Substitutions in an antibody Fv against an NfeD-like C-terminal domain

The target was an NfeD-like C-terminal domain-containing protein from Mycobacteriales: MSDASVIGCVGTLIVATRGADGPGEVILSVRGTREAFLARSDEPLPKGTNVLVVGVRGARTVIVEPWTQMVATELFS

The starting binder was an antibody Fv: VH: QVQLVQSGAEVKKPGASVKVSCKAFGYTFTKYFIHWVRQAPGQGLEWVGWIHPNNGYTNYAQKFQGRVTMTRDTSISTAYMELSRLRSDDTAVYYCARVHPRRPAMDIWGQGTMVTVSS VL: DIQMTQSPSSVSASVGDRVTIACRASESIGTFLNWYQQRPGKAPQLLIYAASNLQSGVPSRFSGSGSGTDFTLTINSLQPEDFATYYCQQTLQKPTTFGGGTKLEIK

Here is the predicted structure of the unmutated complex.
């Protein structure tokens, strides 16, 4: 069973995600301990991307979205 | 035109529950987190949690875990926060605010909902 | 949790003054830091995001600087509408946390 306590954690991808083609891997800091999880995202995200856990899927798979500091004025309205 | 409009002030007794609504206007509701932040009279800002409006997953501050429930109805672009087993130190103004994941900042805030808990 | 310490807790100043407010994080947060202004009786409003970027519609007399653990909000040529409480916020790690606030009062 997945552990919903990881929702809201920020981590860094150590293996790129491939969108629909498959998961990557993220390192999360969980109560001071760094742990690896499989990571799925809607869009492919490269290794090194900071991501936010927005969901869980299965035992050790998290759903992630980019957690970045985009400064462009064309951010979504 | 972009705004968040919250439900009106509430007066509750200890032990009751309160549910505050936050309706979004002028933007795509499902693209932004809704965060809830409270402020006791004369005090600073305290984060309560967030809800992802598309998938419904939530993240709560530890002190509220077990007493708060955040929900949303995407068909009416509305988020809700319910706080149960109220006590006098829950008296505060409760704000909703939106956050884009690619610019993590609360760029639009609701007007606030005063919740008063008095015995 | 990452603790955010603001200093000073309050400051008295006159219209036209230059005011600097500090915010320190208990561990490095890169530039994942925001500043908010809260006028009495109003909701907070975003001033600065990502440590140094001015939110749309915010006057250019506001500026932010810093990275890592030490951050500064500067207000040049203080105006009457700037008398408010200012909060910093880190957004790098859960839970997101706010500083205790700095109340800017008219002298």

The site ran across the target strands carrying L52, V54 and E65, with I7 and G8 on one side and the loop from W67 onward on the other. Binder residues carry H: or L: for the heavy or light chain, target residues have no prefix, and numbering is sequential along each chain. All structures and binding outcomes here were computed rather than measured.

1. L:F32W/L:K94F outperformed the starting design by a wide margin in silico and became the baseline. L:W32 kept the phenylalanine's contacts with W67 and Q69, reached T68 and hydrogen-bonded to Q69. L:F94 gave up the lysine's hydrogen bonds to the S5 and I7 backbone to lie against L52 and W67. Better burial of this hydrophobic patch probably helped, although neither substitution was tested alone.

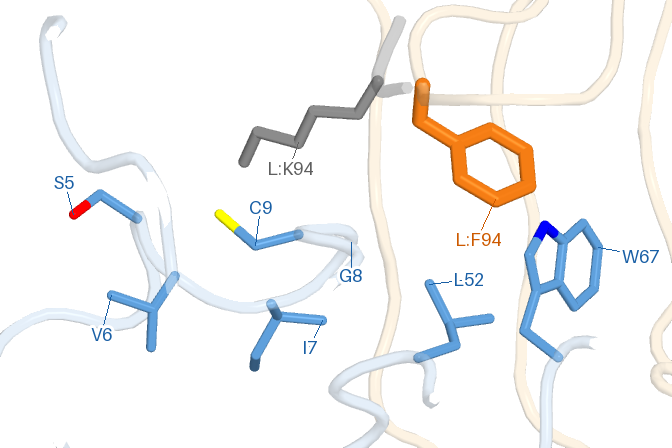
L:K94F near S5, I7, L52 and W67, with the old side chain gray, the new one orange and target residues blue. Each close-up shows one of several predicted models, with close polar atoms joined by dashes; the description keeps to bonds found in a majority of the models.

2. L:Y49D left predicted affinity about the same and was not kept. This framework tyrosine only grazed M70 and V71, and the aspartate found no lasting partner. There was apparently little to lose at this edge of the interface.

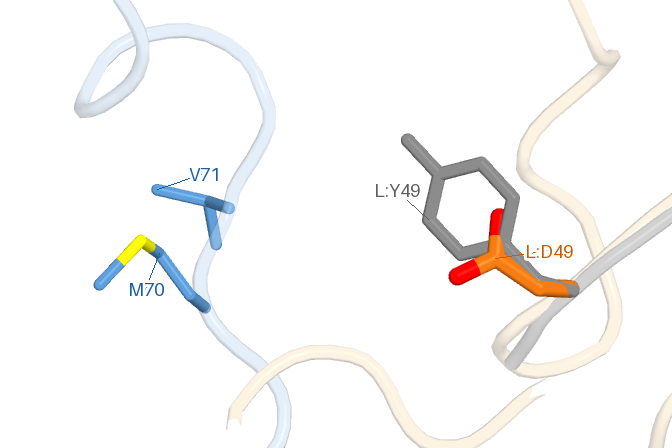
L:Y49D beside target residues M70 and V71.

3. H:F33D was predicted to destabilize the complex severely and was dropped. The CDR-H1 phenylalanine had rested on L52 and V54. The variant could not be placed reliably on the target, so its contacts are unknown, but a short, charged side chain is probably a poor cover for these aliphatic residues.

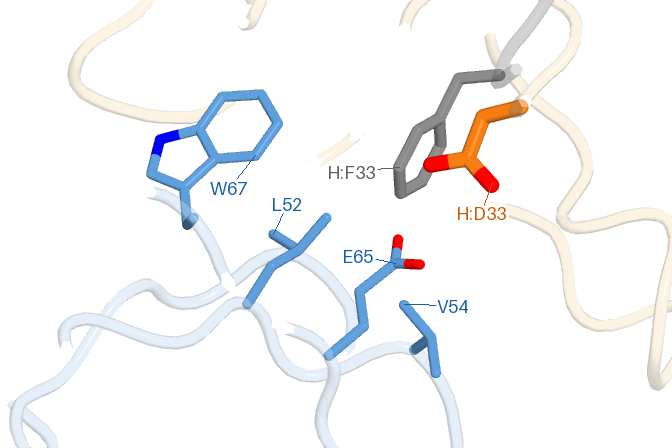
H:F33D with L52, V54, E65 and W67.

4. With H:H100Y, in CDR-H3, computed performance hardly moved, and the baseline stood. Either ring leaned on L75. Elsewhere H:V99 closed on W67 while H:P104 left Q69, which suggests a rearrangement with no net benefit.

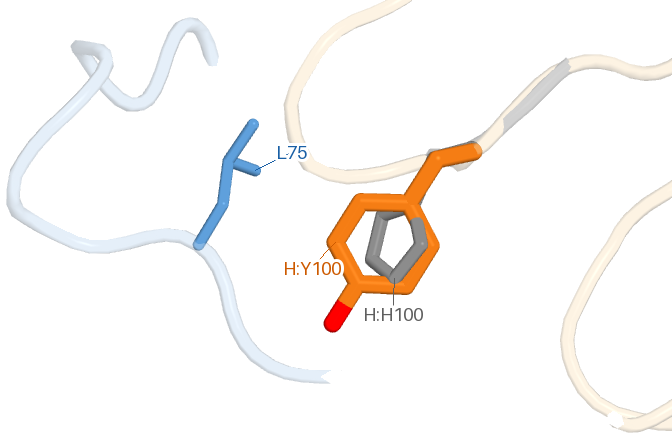
H:H100Y next to target residue L75.

5. H:Y32F was expected to leave affinity essentially unchanged and was not adopted. The CDR-H1 tyrosine had brushed S77, whereas the phenylalanine settled against F76, as did H:H100. H:Y57 meanwhile lost its hydrogen bond to the V56 backbone, possibly offsetting the added packing.

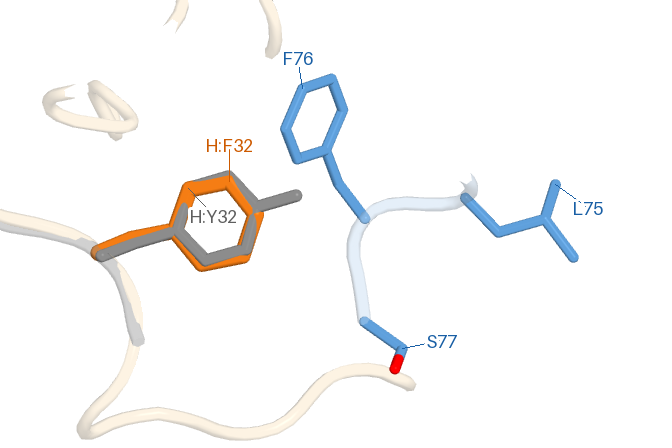
H:Y32F near L75, F76 and S77.

6. H:N59Y/H:R102T underperformed the baseline in silico and was set aside. In CDR-H2, H:Y59 still touched I7 and G8 but lacked the asparagine's hydrogen bond to the I7 backbone. In CDR-H3, H:T102 preserved the main-chain pairing with M70 but did not reach P66, and neighbouring H:R103 lost its bond to the M70 backbone. Either substitution could have been responsible.

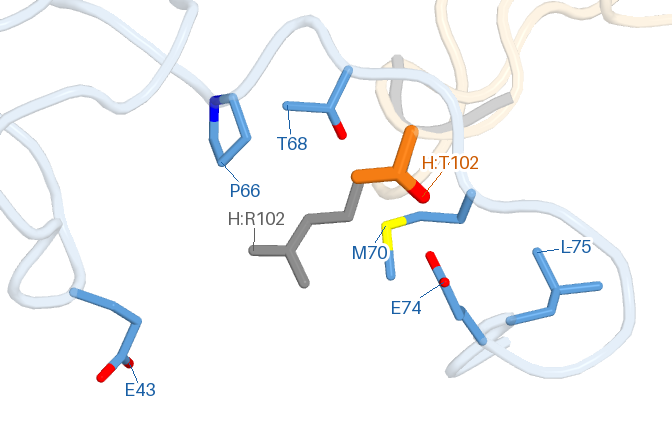
H:R102T among E43, P66, T68 and M70.

7. Reduced affinity was predicted for H:G26Q/L:T31R, so the baseline stayed. Neither residue at H:26 engaged the target consistently. L:T31, in CDR-L1, had hydrogen-bonded to Q69 through both backbone and side chain, whereas the arginine merely skimmed it, and the bond from L:W32 to Q69 went too. The looser hold on Q69 is the likelier cause, though replacing a glycine can also strain a loop.

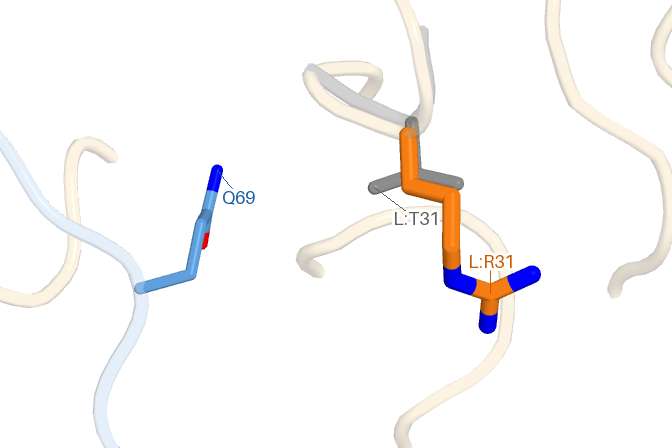
L:T31R beside target residue Q69.

8. H:H52K/H:Y57T, both in CDR-H2, ran level with the baseline in silico and was not retained. The lysine stayed against V54 and E65, turning the histidine's hydrogen bond with E65 into a salt bridge. The threonine lost the tyrosine's reach to G55 and V56 and bonded to the backbone of V54 instead of V56. These effects may have cancelled, or each may have been small.

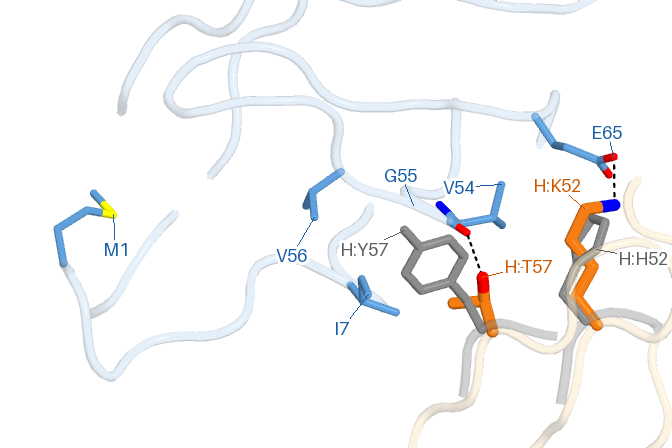
H:Y57T and H:H52K with I7, V54, G55, V56 and E65.

9. L:W32Y made no appreciable difference to the predicted stability of the complex, and tryptophan remained. The tyrosine still lay against W67 and Q69, trading the T68 contact and the Q69 hydrogen bond for bonds to N50 and the W67 backbone. The position seemed to accept either large aromatic with a hydrogen-bond donor.

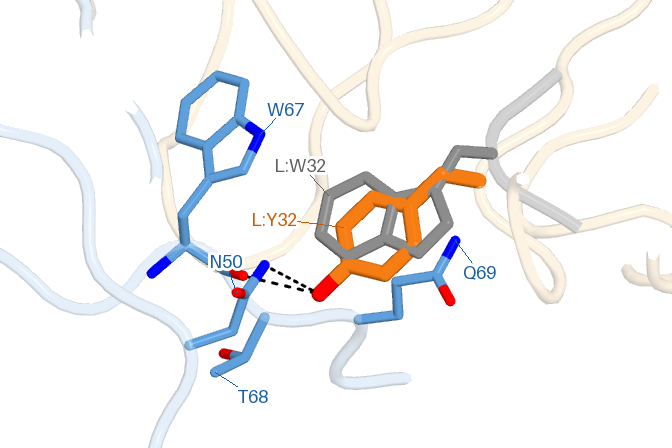
L:W32Y among N50, W67, T68 and Q69.

10. L:L33Y/L:F94W was expected to reduce affinity sharply and was discarded. Residue L:33 had only a glancing contact with Q69 before and after. In CDR-L3, L:W94 touched G8 and W67 but no longer L52, while H:W50 came off V54 and L:W32 lost its bond to Q69. The indole may have been too large for the patch, or the tyrosine may have disturbed CDR-L1 from a position that usually faces inward.

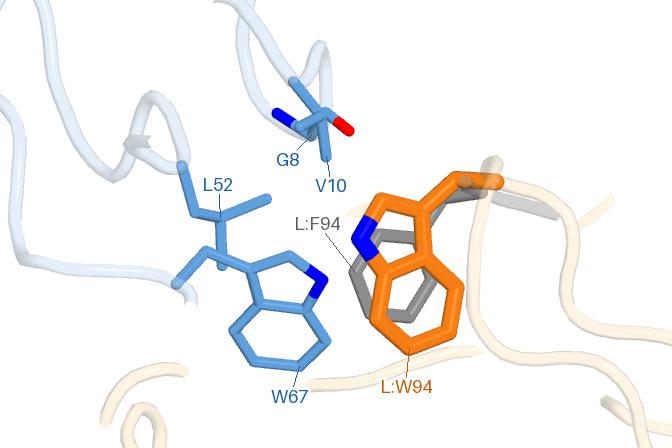
L:F94W with G8, V10, L52 and W67.

11. H:V99M was predicted to stabilize the complex and joined the baseline. At the base of CDR-H3, valine had scarcely reached W67, whereas methionine made full contact, and H:Y32 also came against F76. The longer, flexible, nonpolar side chain probably filled space beside the target's indole.

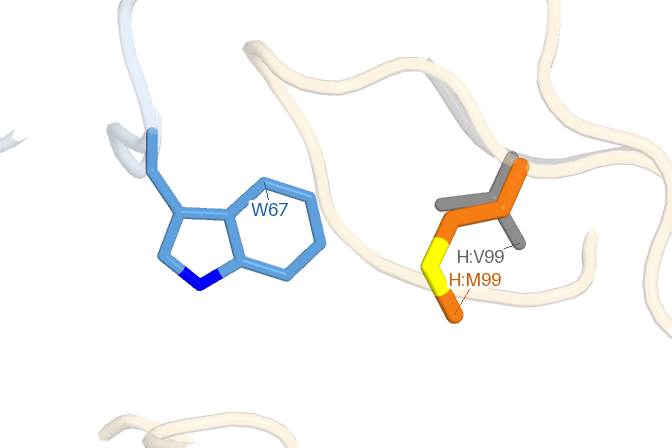
H:V99M next to target residue W67.

12. H:N55H/L:F94Y underperformed this new baseline in silico and was not carried forward. The CDR-H2 asparagine's hydrogen bond to the V54 backbone gave way to faint histidine contacts with V54, I63 and E65. L:Y94 met G8, L52 and W67, as the phenylalanine did in this baseline, but H:M99 and H:P101 withdrew from W67, and H:Y32 from F76. The lost bond, a hydroxyl in a nonpolar patch, or both could explain the result.

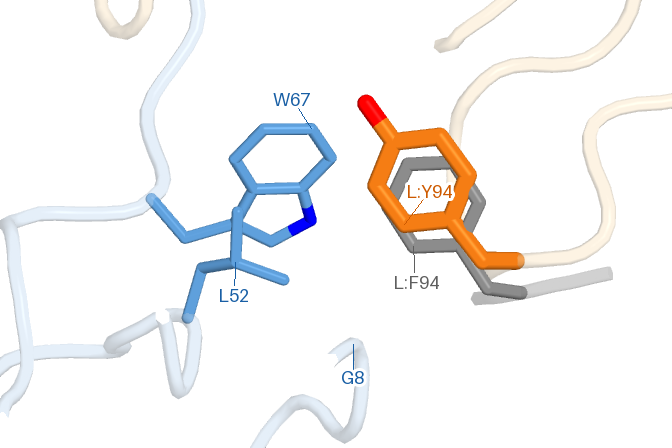
L:F94Y with G8, L52 and W67.

13. For H:W50M/H:H52K, the prediction was a greatly destabilized complex, and the baseline was kept. The Fv adopted a different pose. H:W50 had lain on I7 and H:H52 on V54 and E65; now the methionine just reached T73, and the lysine bonded to the backbone of T73, E74 and S77. Since H:H52K was tolerated in variant 8, suspicion falls on losing the tryptophan, though that substitution was never isolated.

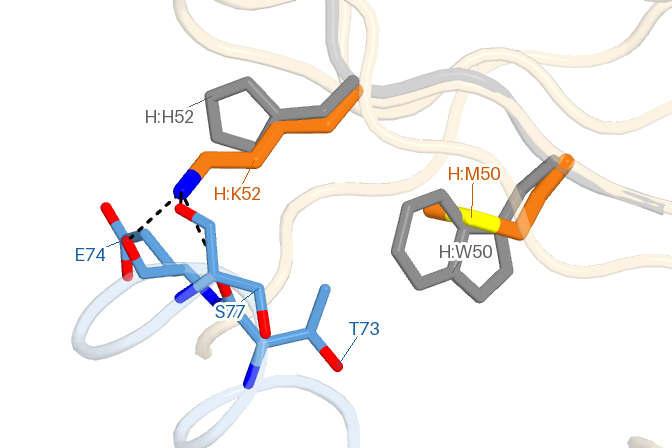
H:H52K and H:W50M near T73, E74 and S77, with the old binder laid onto the new pose.

14. H:H52W was expected to enhance affinity and was taken into the baseline. The tryptophan lay against V54 and E65 without the histidine's hydrogen bond to E65. Elsewhere H:F33 gained contact with W67, and L:N53 with V71. A broad ring apparently mattered more here than a polar bond, consistent with the lack of net gain when variant 8 formed a salt bridge.

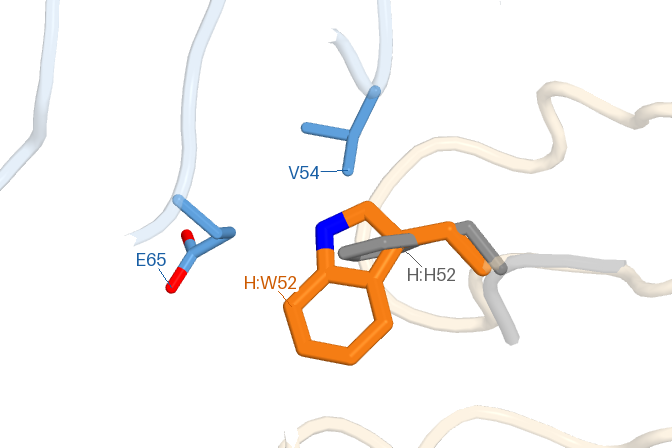
H:H52W beside V54 and E65.

15. H:T58I/L:W32H was predicted to destabilize the complex and was rejected. Threonine and isoleucine at H:58 both sat at the fringe of I7. L:H32 kept contact with Q69 but lost the hydrogen bond to it, along with the packing against W67 and T68. The smaller ring probably covered too little of this loop, a loss that a new bond from the H:R102 backbone to T68 did not appear to repay.

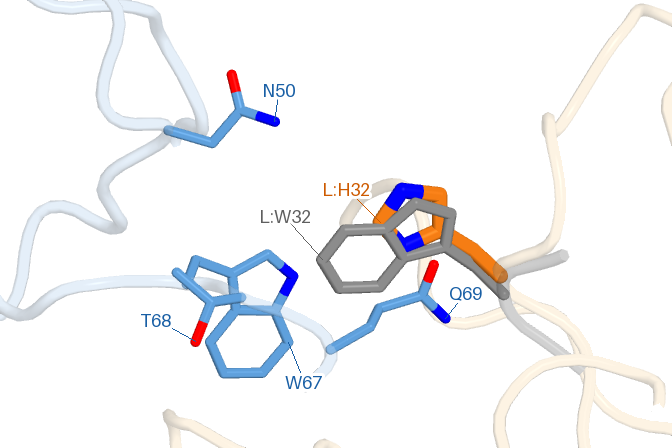
L:W32H among N50, W67, T68 and Q69.

The best design was variant 14, which carried H:H52W/H:V99M/L:F32W/L:K94F and far outperformed the start in silico, with a confidently predicted interface: VH: QVQLVQSGAEVKKPGASVKVSCKAFGYTFTKYFIHWVRQAPGQGLEWVGWIWPNNGYTNYAQKFQGRVTMTRDTSISTAYMELSRLRSDDTAVYYCARMHPRRPAMDIWGQGTMVTVSS VL: DIQMTQSPSSVSASVGDRVTIACRASESIGTWLNWYQQRPGKAPQLLIYAASNLQSGVPSRFSGSGSGTDFTLTINSLQPEDFATYYCQQTLQFPTTFGGGTKLEIK

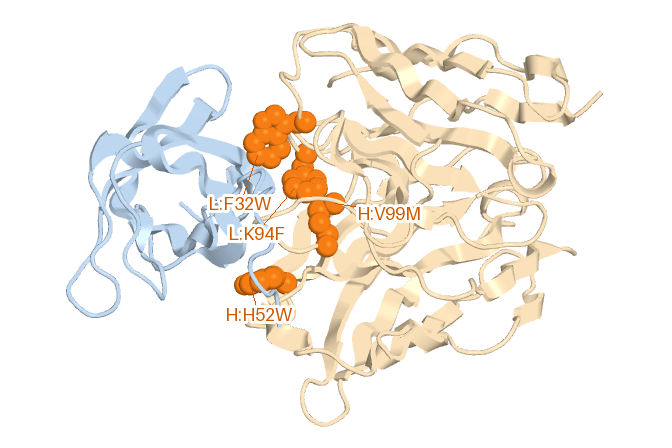
The whole final complex, with the target pale blue, the binder pale orange and side chains that differ from the start as orange spheres.

The predictions favor a binder that covers L52, V54 and W67 with aromatic and nonpolar side chains: phenylalanine at H:33 and L:94, methionine at H:99, tryptophan at H:50 and H:52, and tryptophan or tyrosine at L:32. Around that core, they favor keeping the short polar residues that make hydrogen bonds, namely H:N55 and H:N59 to the target backbone and L:T31 to Q69, along with H:R102 against P66 and M70. The evidence for these outer residues, and for H:50 and L:94, comes from paired substitutions and is less certain. The changes tried at L:49, H:32 and H:100, facing the target's C-terminal stretch, made little computed difference.

The clearest thing to avoid is an acidic residue at H:33, against L52 and V54. The paired variants also argue against shrinking H:50 or L:32, adding bulk or a hydroxyl to L:F94, and replacing the short hydrogen-bonding residues with larger side chains.